# Nanobody changes against the DUF7352 domain-containing protein

The target is the DUF7352 domain-containing protein from Acinetobacter.

Target sequence: MKVVHKFPVTQAWEQTFEVSEGAQVLDIELSDGQPCVWMLIDLNAPKVPLTIFATHTGQLLQHEHGIYIKTLHVFNNLGQNIVTHFFRKP

Starting nanobody, numbered like the target sequentially along the chain: QVQLQESGGGLVQAGGSLRLSCAASGSISSDYFVTWYRQAPGKQREWVATMRSDGSKFYASSVEGRFTLSRDNAKNTVYLQMNSLKPEDTAVYYCNLETPFGDYWGQGTQVTVSS

Folding the sequences together gives this model.
């Protein structure tokens, strides 16, 4: 049995979620001004760590390439467009 | 929100040393990158050094071996130790703090190196 679950995305360059094995990241987007990630969760599967990491354009990637998820544009309170790229670790 | 305060600039003779501080206050995690930039009059802003959240340190070739980054996590402060200063190091030094959804700047601190 599968369900879509929403998790907040924090101000961390790397974050780990304890989710069902085989969980699929569907999207990362703003929900009422809060960055969130949606995942398709198998309620019958055991829980395992799932790690996403973020980078800005031009930052050096020091992790093994993961699976690209999405690029998110967030305007800060100075009017700057903060461009953040999200990847999932394999 | 996050506020940054640079300090430690001043006038120093060539060959001297200064320690710059970049103190972060406000609602911030400790998971941030800090970059120092400098800008001399009439020139473009120049990258100087970056400390990543994992403690990795990177320096521009013009300052490597003379400048050293360090961090005090309890104070949310990053330091730039500048040794063997040269007149060409004269500039306003800015700290930049990056998080996945934030990009914050201090107002700068003047460093003047006399010959």
């Amino acid at each position: 049995m599968k369900v879509v679950h929403k998790f907040p995305v924090t101000q961390a360059w790397e974050q780990t979620f304890e989710v069902s094995e085989g969980a699929q990241v569907l999207d990362i987007e703003l929900s009422d001004g809060q960055p969130c990630v949606w995942m398709l969760i198998d309620l019958n599967a055991p829980k395992v760590p799932l790690t996403i990491f973020a980078t800005h354009t031009g930052q050096l990637l020091q992790h093994e390439h993961g699976i690209y998820i999405k690029t998110l544009h967030v305007f800060n309170n100075l009017g700057q467009n903060i461009v953040t790229h999200f990847f999932r670790k394999p | 929100q996050v506020q940054l305060q640079e300090s430690g600039g001043g006038l120093v003779q060539a060959g001297g040393s200064l320690r710059l501080s970049c103190a972060a206050s406000g609602s911030i995690s400790s998971d941030y990158f800090v970059t120092w930039y400098r800008q001399a009059p009439g020139k473009q802003r120049e990258w100087v050094a970056t400390m990543r959240s994992d403690g990795s340190k990177f320096y521009a070739s013009s300052v490597e071996g003379r400048f050293t980054l360090s961090r005090d996590n309890a104070k949310n402060t990053v330091y730039l130790q500048m040794n063997s200063l040269k007149p060409e190091d004269t500039a306003v030094y800015y700290c930049n703090l990056e998080t996945p959804f934030g990009d914050y700047w201090g107002q700068g601190t003047q460093v003047t190196v006399s010959s």

The structures and the binding outcomes below are all computed from predicted complexes, not measured in a laboratory.

## Ser53Val

Describe how the Ser53Val mutant binds the target compared with the incumbent, meaning the best design so far, which here is the starting nanobody.

Prediction: it binds more weakly than the incumbent, so Ser53 stays. This residue sits in CDR2, where its small polar side chain only grazes the target's Trp13. With Val53 the model settles on no reliable placement, so there are no new contacts to read. Valine swaps a hydroxyl for a purely hydrophobic side chain, but the contacts don't explain why that should matter here.

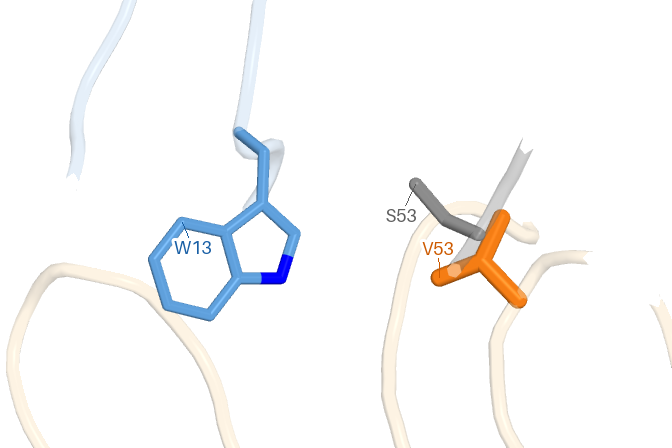
Close-up of Ser53Val beside the target's Trp13, with the old side chain in gray, the new one in orange and the target in blue. Each close-up shows one of several predicted models, with close polar atoms joined by dashes; a bond that most other predictions lack is treated as absent in the text.

## Thr99Ser

Can Thr99Ser be regarded as beneficial for engagement of the target?

Prediction: no, it is inconsequential; the mutant ranks about level and the incumbent stands. Thr99, in CDR3, hydrogen-bonds to the target's Gln11, and its backbone hydrogen-bonds to His56. Ser99 keeps both. Elsewhere, Ser29 and Asp31 lose hydrogen bonds to the target, while Tyr32 gains contact with Gln11 and Pro100 with Phe86. Serine retains threonine's hydroxyl, which probably explains why the swap is tolerated.

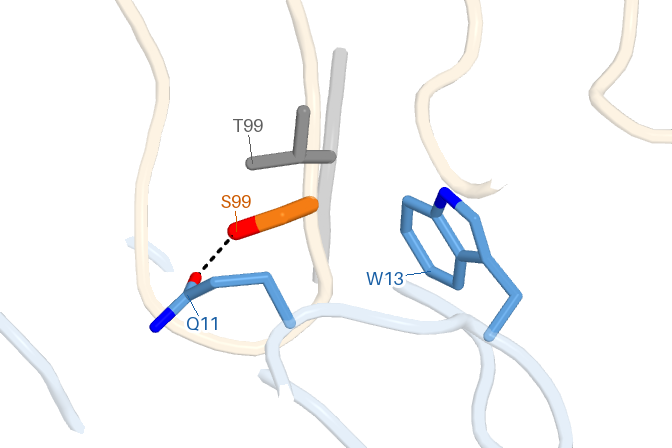
Close-up of Thr99Ser with the target's Gln11 and Trp13.

## Phe101His

Tell me whether Phe101His affects how the binder binds the target.

Prediction: it seems to, and binding weakens greatly; Phe101 is kept. This CDR3 residue presses its ring against the target's Val9, Gln11, Pro35, Leu72, Val74 and Phe86, a mostly hydrophobic surface. The histidine mutant yields no dependable pose. Histidine is smaller and more polar than phenylalanine, so it is likely a poor match for that greasy surface.

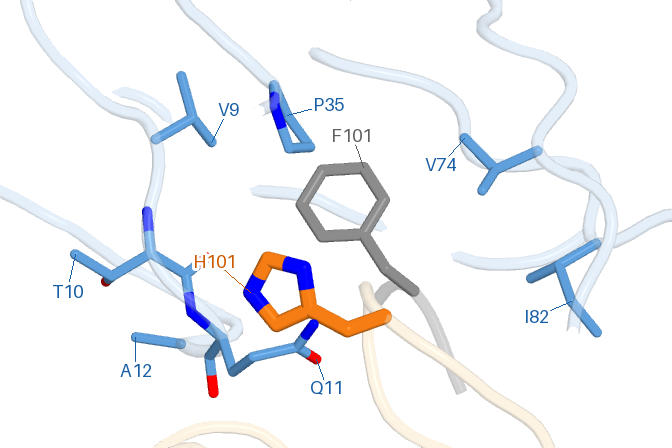
Close-up of Phe101His, laid onto the earlier design's pose, with the target's Val9, Gln11, Pro35 and Val74 among the residues drawn.

## Gly102Asp

Is Gly102Asp an upgrade over the incumbent for binding?

Prediction: yes, it's an upgrade, and the mutant becomes the new incumbent. Gly102, in CDR3, has no side chain to offer and only skims the target's His56 and Ile82. Asp102 forms a hydrogen bond to the target's Asn76. Other binder residues gain contacts too: Trp47 with Leu60, Phe58 with Gln62 and Tyr104 with Leu78. A likely reason is that aspartate gives the polar Asn76 a partner that glycine cannot.

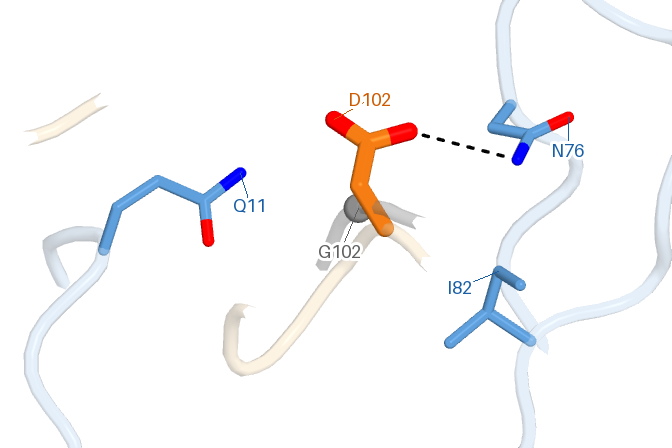
Close-up of Gly102Asp with the target's Gln11, Asn76 and Ile82.

## Asp31Gly

Rate Asp31Gly as a modification to the binder's binding.

Prediction: harmful, most likely; the incumbent keeps Asp31. In CDR1, this aspartate rests against the target's Ala12 and Trp13, and its side chain hydrogen-bonds to the backbone of Trp13. Gly31 loses all of that and has only a hydrogen bond from its own backbone to Trp13. Trp47 also loses its contact with Leu60. The missing side chain, with its packing and hydrogen bond, probably accounts for the loss.

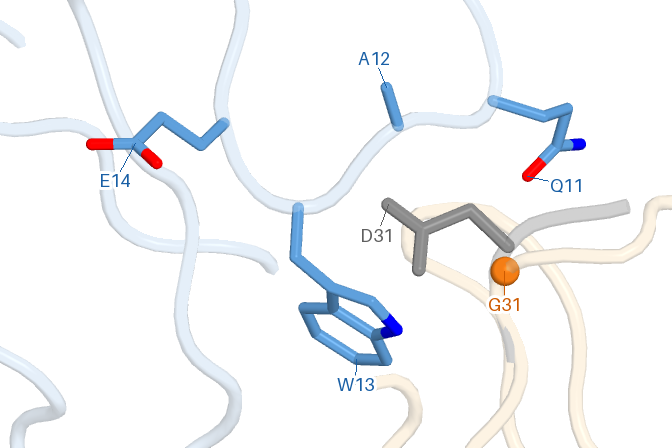
Close-up of Asp31Gly with the target's Gln11, Ala12, Trp13 and Glu14.

## Glu98Ser

Is binding to the target preserved, improved, or reduced following Glu98Ser?

Prediction: preserved, or very nearly so, and the incumbent is unchanged. Glu98, in CDR3, lies against the target's Trp13 and His56 and hydrogen-bonds to His56 and Gln59. Ser98 gives up His56 but holds on to Trp13 and the hydrogen bond to Gln59. The short polar side chain apparently does enough, which suggests that the acid's extra reach and charge are not essential.

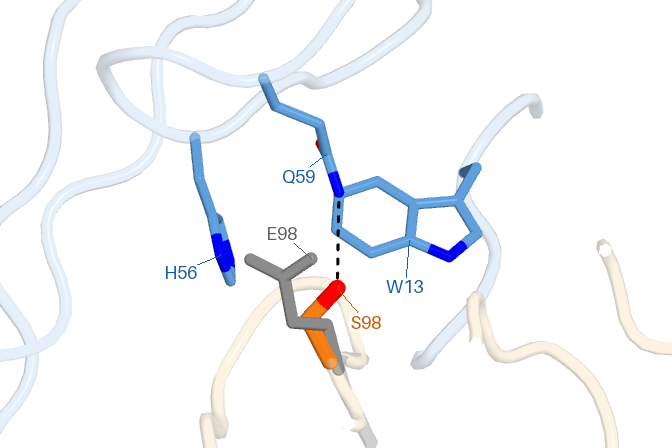
Close-up of Glu98Ser with the target's Trp13, His56 and Gln59.

## Pro100Gln

Describe how the Pro100Gln mutant binds the target compared with the incumbent.

Prediction: it binds far more weakly, so Pro100 remains. This CDR3 proline sits against the target's Gln11, Ala12 and Trp13, while its backbone hydrogen-bonds to His56 and Thr84. For Gln100 the model offers no credible arrangement. Proline is compact, rigid and nonpolar; glutamine is longer, flexible and polar, and probably disturbs a tightly fitted part of the loop.

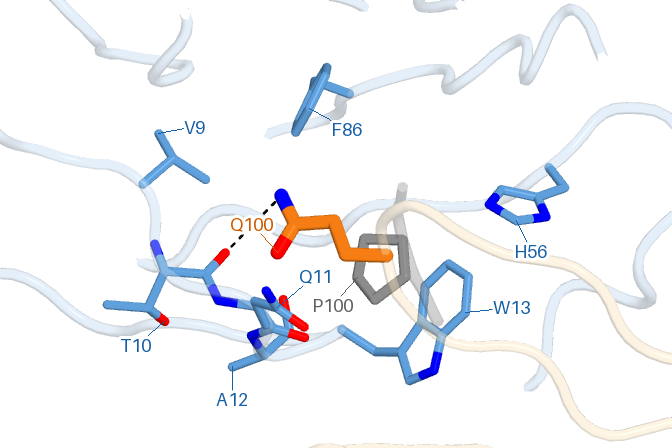
Close-up of Pro100Gln with the target's Gln11, Ala12, Trp13 and His56 among the residues drawn.

## Glu98Ser/Thr99Asp

Can Glu98Ser/Thr99Asp be regarded as beneficial for engagement of the target?

Prediction: no, it is strongly detrimental, and neither change is adopted. In the incumbent, Glu98 engages the target's Trp13, His56 and Gln59, while Thr99 bonds to Gln11 and, through its backbone, to His56. The double mutant has no pose firm enough to interpret. Glu98Ser alone is about neutral, so suspicion falls on Thr99Asp, whose negative charge may be unwelcome, though the pairing itself could also be at fault.

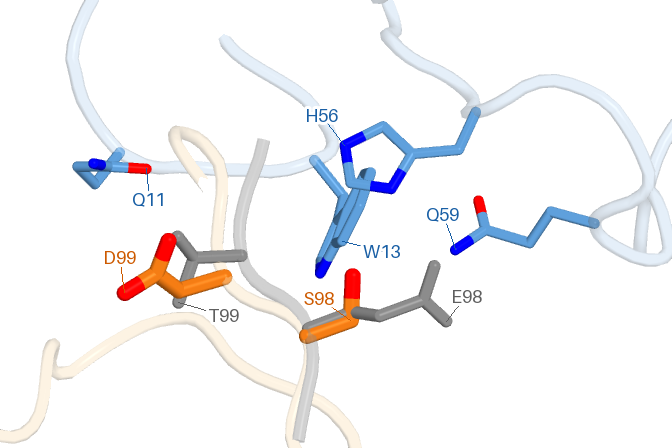
Close-up of Glu98Ser/Thr99Asp, laid onto the earlier design's pose, with the target's Gln11, Trp13, His56 and Gln59.

## Asp31Ala

Tell me whether Asp31Ala affects how the binder binds the target.

Prediction: it seems to, and binding weakens greatly; Asp31 stays. The aspartate's contacts with the target's Ala12 and Trp13, including its side chain's hydrogen bond to the Trp13 backbone, have no confident replacement in the model. Like glycine, alanine lacks the polar acid group, a plausible reason for the loss. Why alanine fares even worse than glycine is not something the contacts reveal.

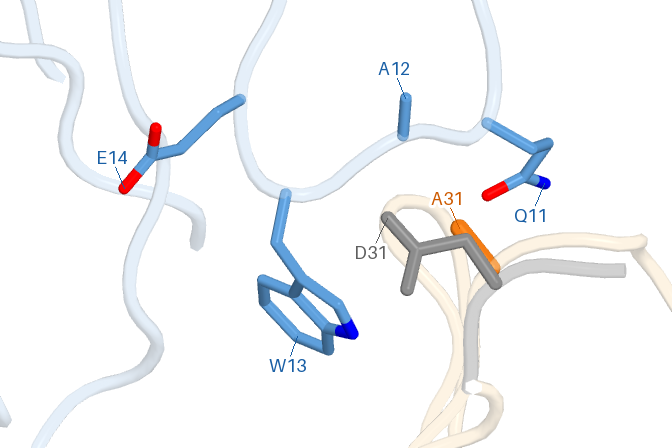
Close-up of Asp31Ala, laid onto the earlier design's pose, with the target's Gln11, Ala12, Trp13 and Glu14.

## Tyr32Phe/Phe101Arg

Is Tyr32Phe/Phe101Arg an upgrade over the incumbent for binding?

Prediction: no, it's a severe downgrade, and both changes are dropped. Tyr32, in CDR1, has only marginal contact with the target's Trp13. Phe101 is far more engaged, packing against Val9, Gln11, Pro35, Val74 and Phe86. The double mutant's placement is too uncertain to compare. A charged arginine probably suits that hydrophobic surface badly, but this mutant alone cannot divide the blame.

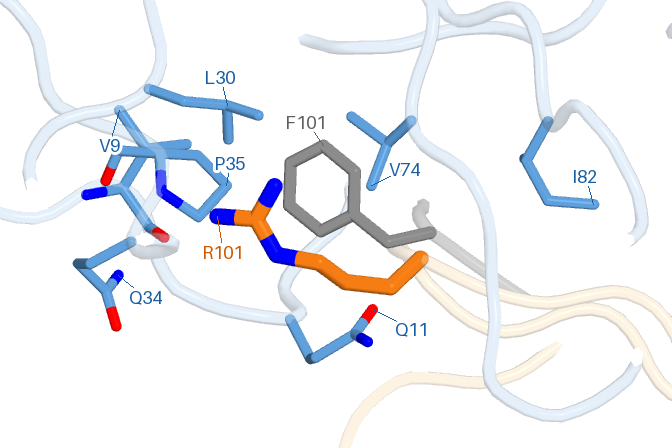
Close-up of Phe101Arg from this double mutant, laid onto the earlier design's pose, with the target's Val9, Gln11, Pro35 and Val74 among the residues drawn.

## Tyr32Phe

Rate Tyr32Phe as a modification to the binder's binding.

Prediction: neutral, most likely; the incumbent keeps Tyr32. Both the tyrosine and the phenylalanine touch the target's Trp13 only lightly. Phenylalanine differs by lacking the hydroxyl, so that group appears dispensable while the aromatic ring remains. This also shifts suspicion for the preceding double mutant towards Phe101Arg.

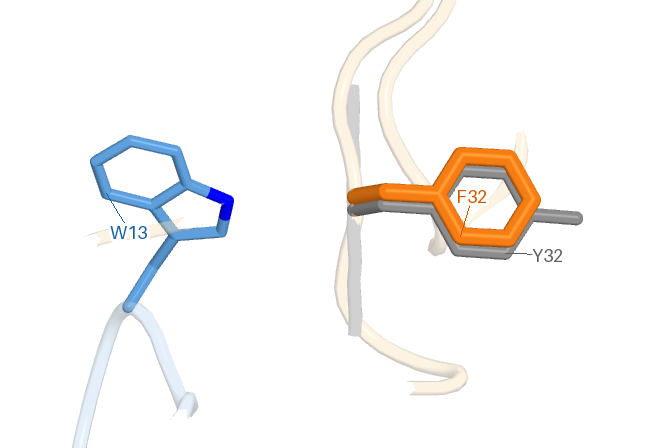
Close-up of Tyr32Phe beside the target's Trp13.

## Tyr32Gly/Thr99Ser

Is binding to the target preserved, improved, or reduced following Tyr32Gly/Thr99Ser?

Prediction: reduced, so neither change is carried forward. Ser99 again keeps the hydrogen bond to the target's Gln11 and the backbone one to His56. Gly32 still skims Trp13, but neighbouring Asp31 loses its packing there, while Pro100 gains contact with Ala54. Since Thr99Ser is about neutral in the starting nanobody, loss of the aromatic ring at position 32 is the likelier cause, though not a proven one.

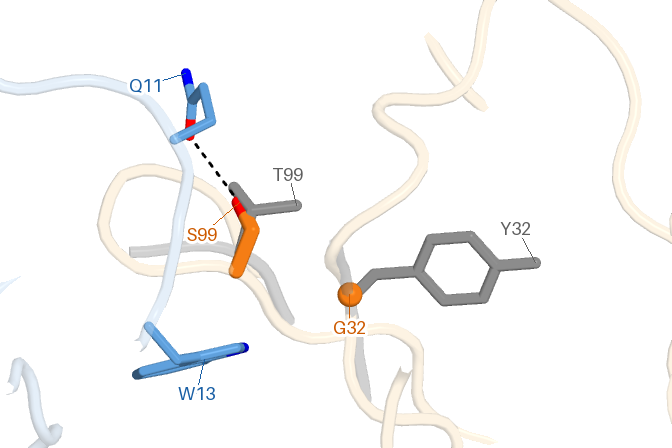
Close-up of Tyr32Gly/Thr99Ser with the target's Gln11 and Trp13.

## Glu98Thr/Asp103Ser

Describe how the Glu98Thr/Asp103Ser mutant binds the target compared with the incumbent.

Prediction: it binds more tightly, and both changes join Gly102Asp in the new incumbent. Thr98 keeps Glu98's packing on the target's Trp13 and His56 but loses its hydrogen bonds to His56 and Gln59. At the end of CDR3, Asp103 and Ser103 alike lie loosely near Asn76, Gln80 and Ile82. Tyr104 loses Leu78. The contacts don't explain the gain; removing two negative charges may help, but the changes are not separated.

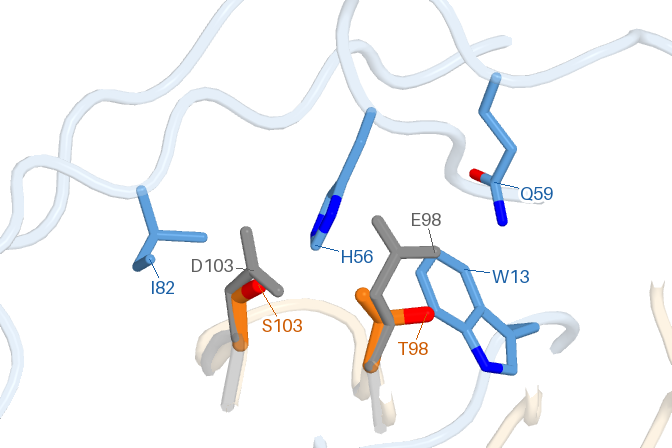
Close-up of Glu98Thr/Asp103Ser with the target's Trp13, His56, Gln59 and Ile82.

## Phe33Lys

Can Phe33Lys be regarded as beneficial for engagement of the target?

Prediction: yes, it is beneficial, and Lys33 enters the incumbent. Phe33, in CDR1, packs on the target's Trp13 and Gln59. Lys33 still packs on Trp13 and now hydrogen-bonds to Gln59, while Arg52 loses its contact with Gln62. A positively charged side chain that can also hydrogen-bond seems to suit this mixed aromatic and polar spot better than a plain ring.

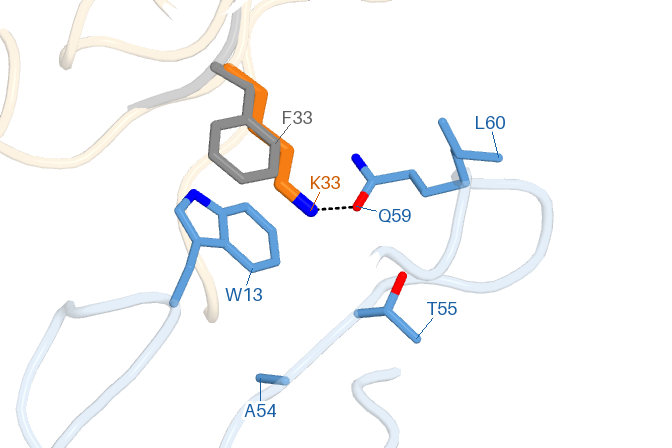
Close-up of Phe33Lys with the target's Trp13, Ala54, Thr55, Gln59 and Leu60.

## Asp102Gly

Tell me whether Asp102Gly affects how the binder binds the target.

Prediction: it seems to, and binding weakens greatly; Asp102 is retained. This change restores the starting residue. Asp102 packs on the target's Asn76 and hydrogen-bonds to it, whereas Gly102 only brushes His56 and Ile82. Phe101 also loses Val9, though Arg52 regains Gln62. Losing the polar side chain that meets Asn76 is the likely reason.

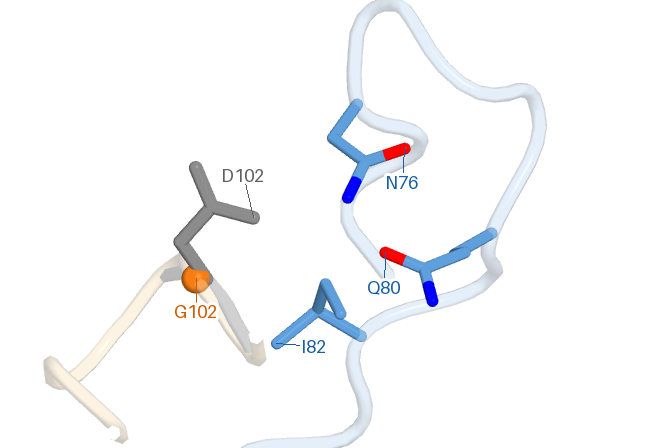
Close-up of Asp102Gly with the target's Asn76, Gln80 and Ile82.

## Lys33Pro/Asp102Gly

Is Lys33Pro/Asp102Gly an upgrade over the incumbent for binding?

Prediction: no, it's a large downgrade, and the incumbent is untouched. The changes put at risk Lys33's contacts with the target's Trp13 and Gln59 and Asp102's with Asn76, and the model finds no placement it can support. Asp102Gly is very harmful by itself, so it may suffice to explain the result. Proline has no charge and cannot replace lysine's hydrogen bond, but its own effect remains unknown.

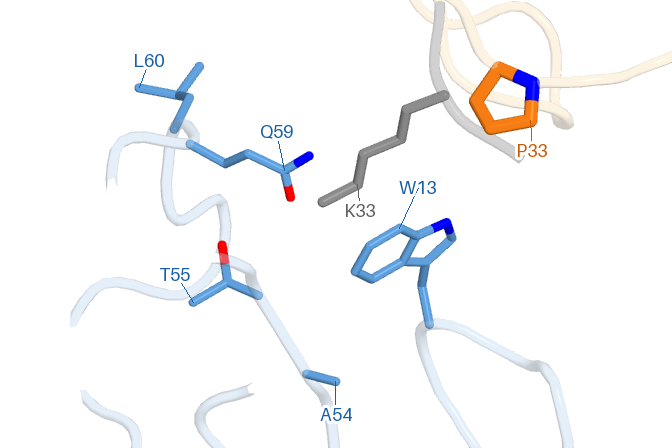
Close-up of Lys33Pro from this double mutant, laid onto the earlier design's pose, with the target's Trp13, Ala54, Thr55, Gln59 and Leu60.

## Lys33Glu

Rate Lys33Glu as a modification to the binder's binding.

Prediction: very harmful, most likely, so Lys33 stays. Yet Glu33 still packs on the target's Trp13 and hydrogen-bonds to Gln59, and Arg52 even gains contacts with Leu60 and Gln62. The contacts therefore don't account for the drop. What plainly differs is the charge, now negative instead of positive, and that reversal is the likeliest reason.

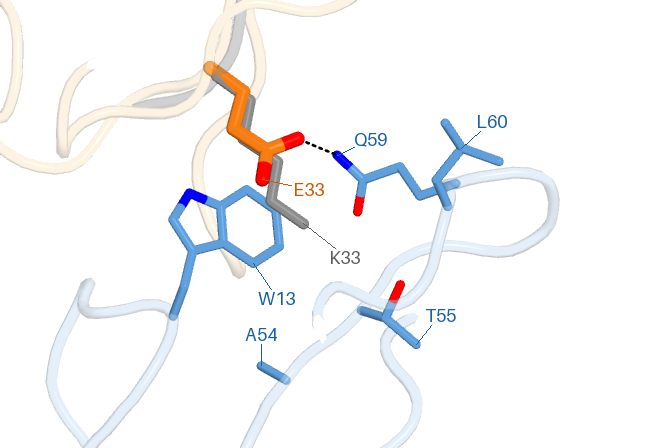
Close-up of Lys33Glu with the target's Trp13, Ala54, Thr55, Gln59 and Leu60.

## Thr99Gly

Is binding to the target preserved, improved, or reduced following Thr99Gly?

Prediction: greatly reduced; Thr99 is kept. Gly99 loses both the hydrogen bond to the target's Gln11 and the backbone one to His56, leaving only faint contact. Asp31 lets go of Trp13 and Trp47 of Leu60, though Arg52 gains Gln62. Glycine has no hydroxyl and is more flexible, which probably leaves this part of the loop poorly anchored.

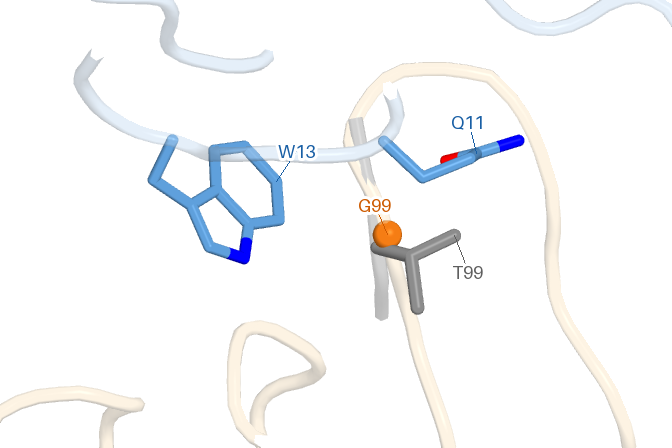
Close-up of Thr99Gly with the target's Gln11 and Trp13.

## Lys33Arg

Describe how the Lys33Arg mutant binds the target compared with the incumbent.

Prediction: it binds about as the incumbent does, so Lys33 remains. Arg33 keeps the packing on the target's Trp13 and the hydrogen bond to Gln59, and adds one to Gln62 without visible benefit. Both side chains are long and positively charged, which probably explains why they are interchangeable here.

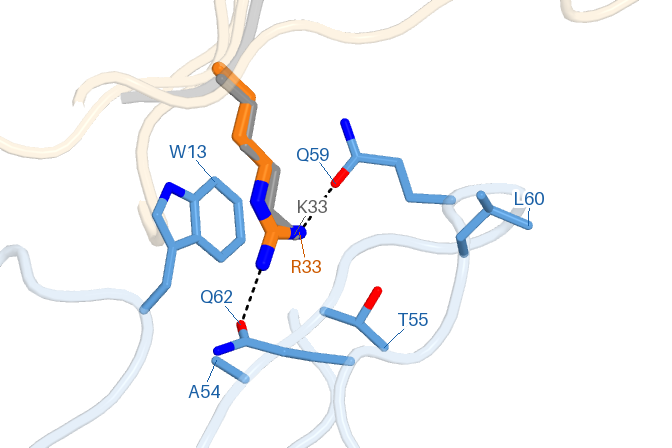
Close-up of Lys33Arg with the target's Trp13, Ala54, Thr55, Gln59, Leu60 and Gln62.

## The best design: Phe33Lys/Glu98Thr/Gly102Asp/Asp103Ser

The last incumbent is the best overall. It carries these four changes and is predicted to bind far better than the starting nanobody, with moderate confidence in its modelled interface.

Final sequence: QVQLQESGGGLVQAGGSLRLSCAASGSISSDYKVTWYRQAPGKQREWVATMRSDGSKFYASSVEGRFTLSRDNAKNTVYLQMNSLKPEDTAVYYCNLTTPFDSYWGQGTQVTVSS

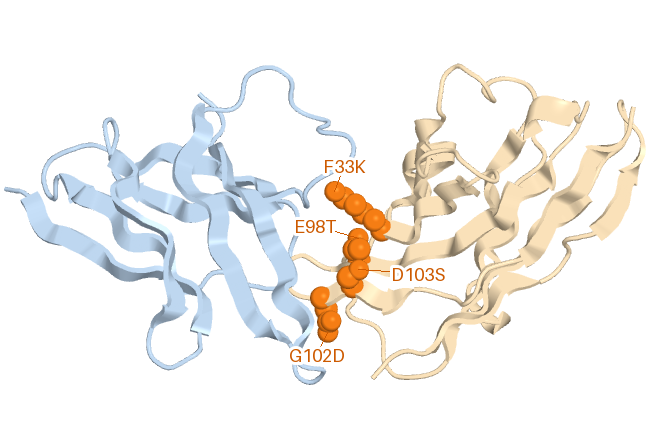
The whole final complex, with the target in pale blue, the binder in pale orange and the side chains that differ from the start as orange spheres.

## What does this target want from a binder?

The predictions favor a CDR3 that does most of the work. Position 101 needs a large hydrophobic ring for the target's Val9, Pro35, Val74 and Phe86; histidine fails there, and arginine fails in a pair. Proline serves well at 100, where only glutamine is tried. Position 99 wants a small hydroxyl side chain, threonine or serine, for Gln11; glycine is poor, and aspartate is suspect. Position 102 wants aspartate to meet Asn76, not glycine.

In CDR1, position 31 calls for aspartate against Trp13, since glycine and alanine both lose out. Position 33 favors a long, positively charged side chain near Trp13 and Gln59: lysine and arginine are level, phenylalanine is weaker and glutamate much worse. An aromatic ring seems wise at 32, though glycine is tested only in a pair.

Position 98 is more forgiving, as serine matches glutamate. Threonine there and serine at 103 help together, with their shares unresolved. At 53, in CDR2, serine is preferred to valine for reasons the contacts leave open. Above all, avoid polar replacements on the hydrophobic patch, a negative charge at 33, and glycine where a side chain holds the target.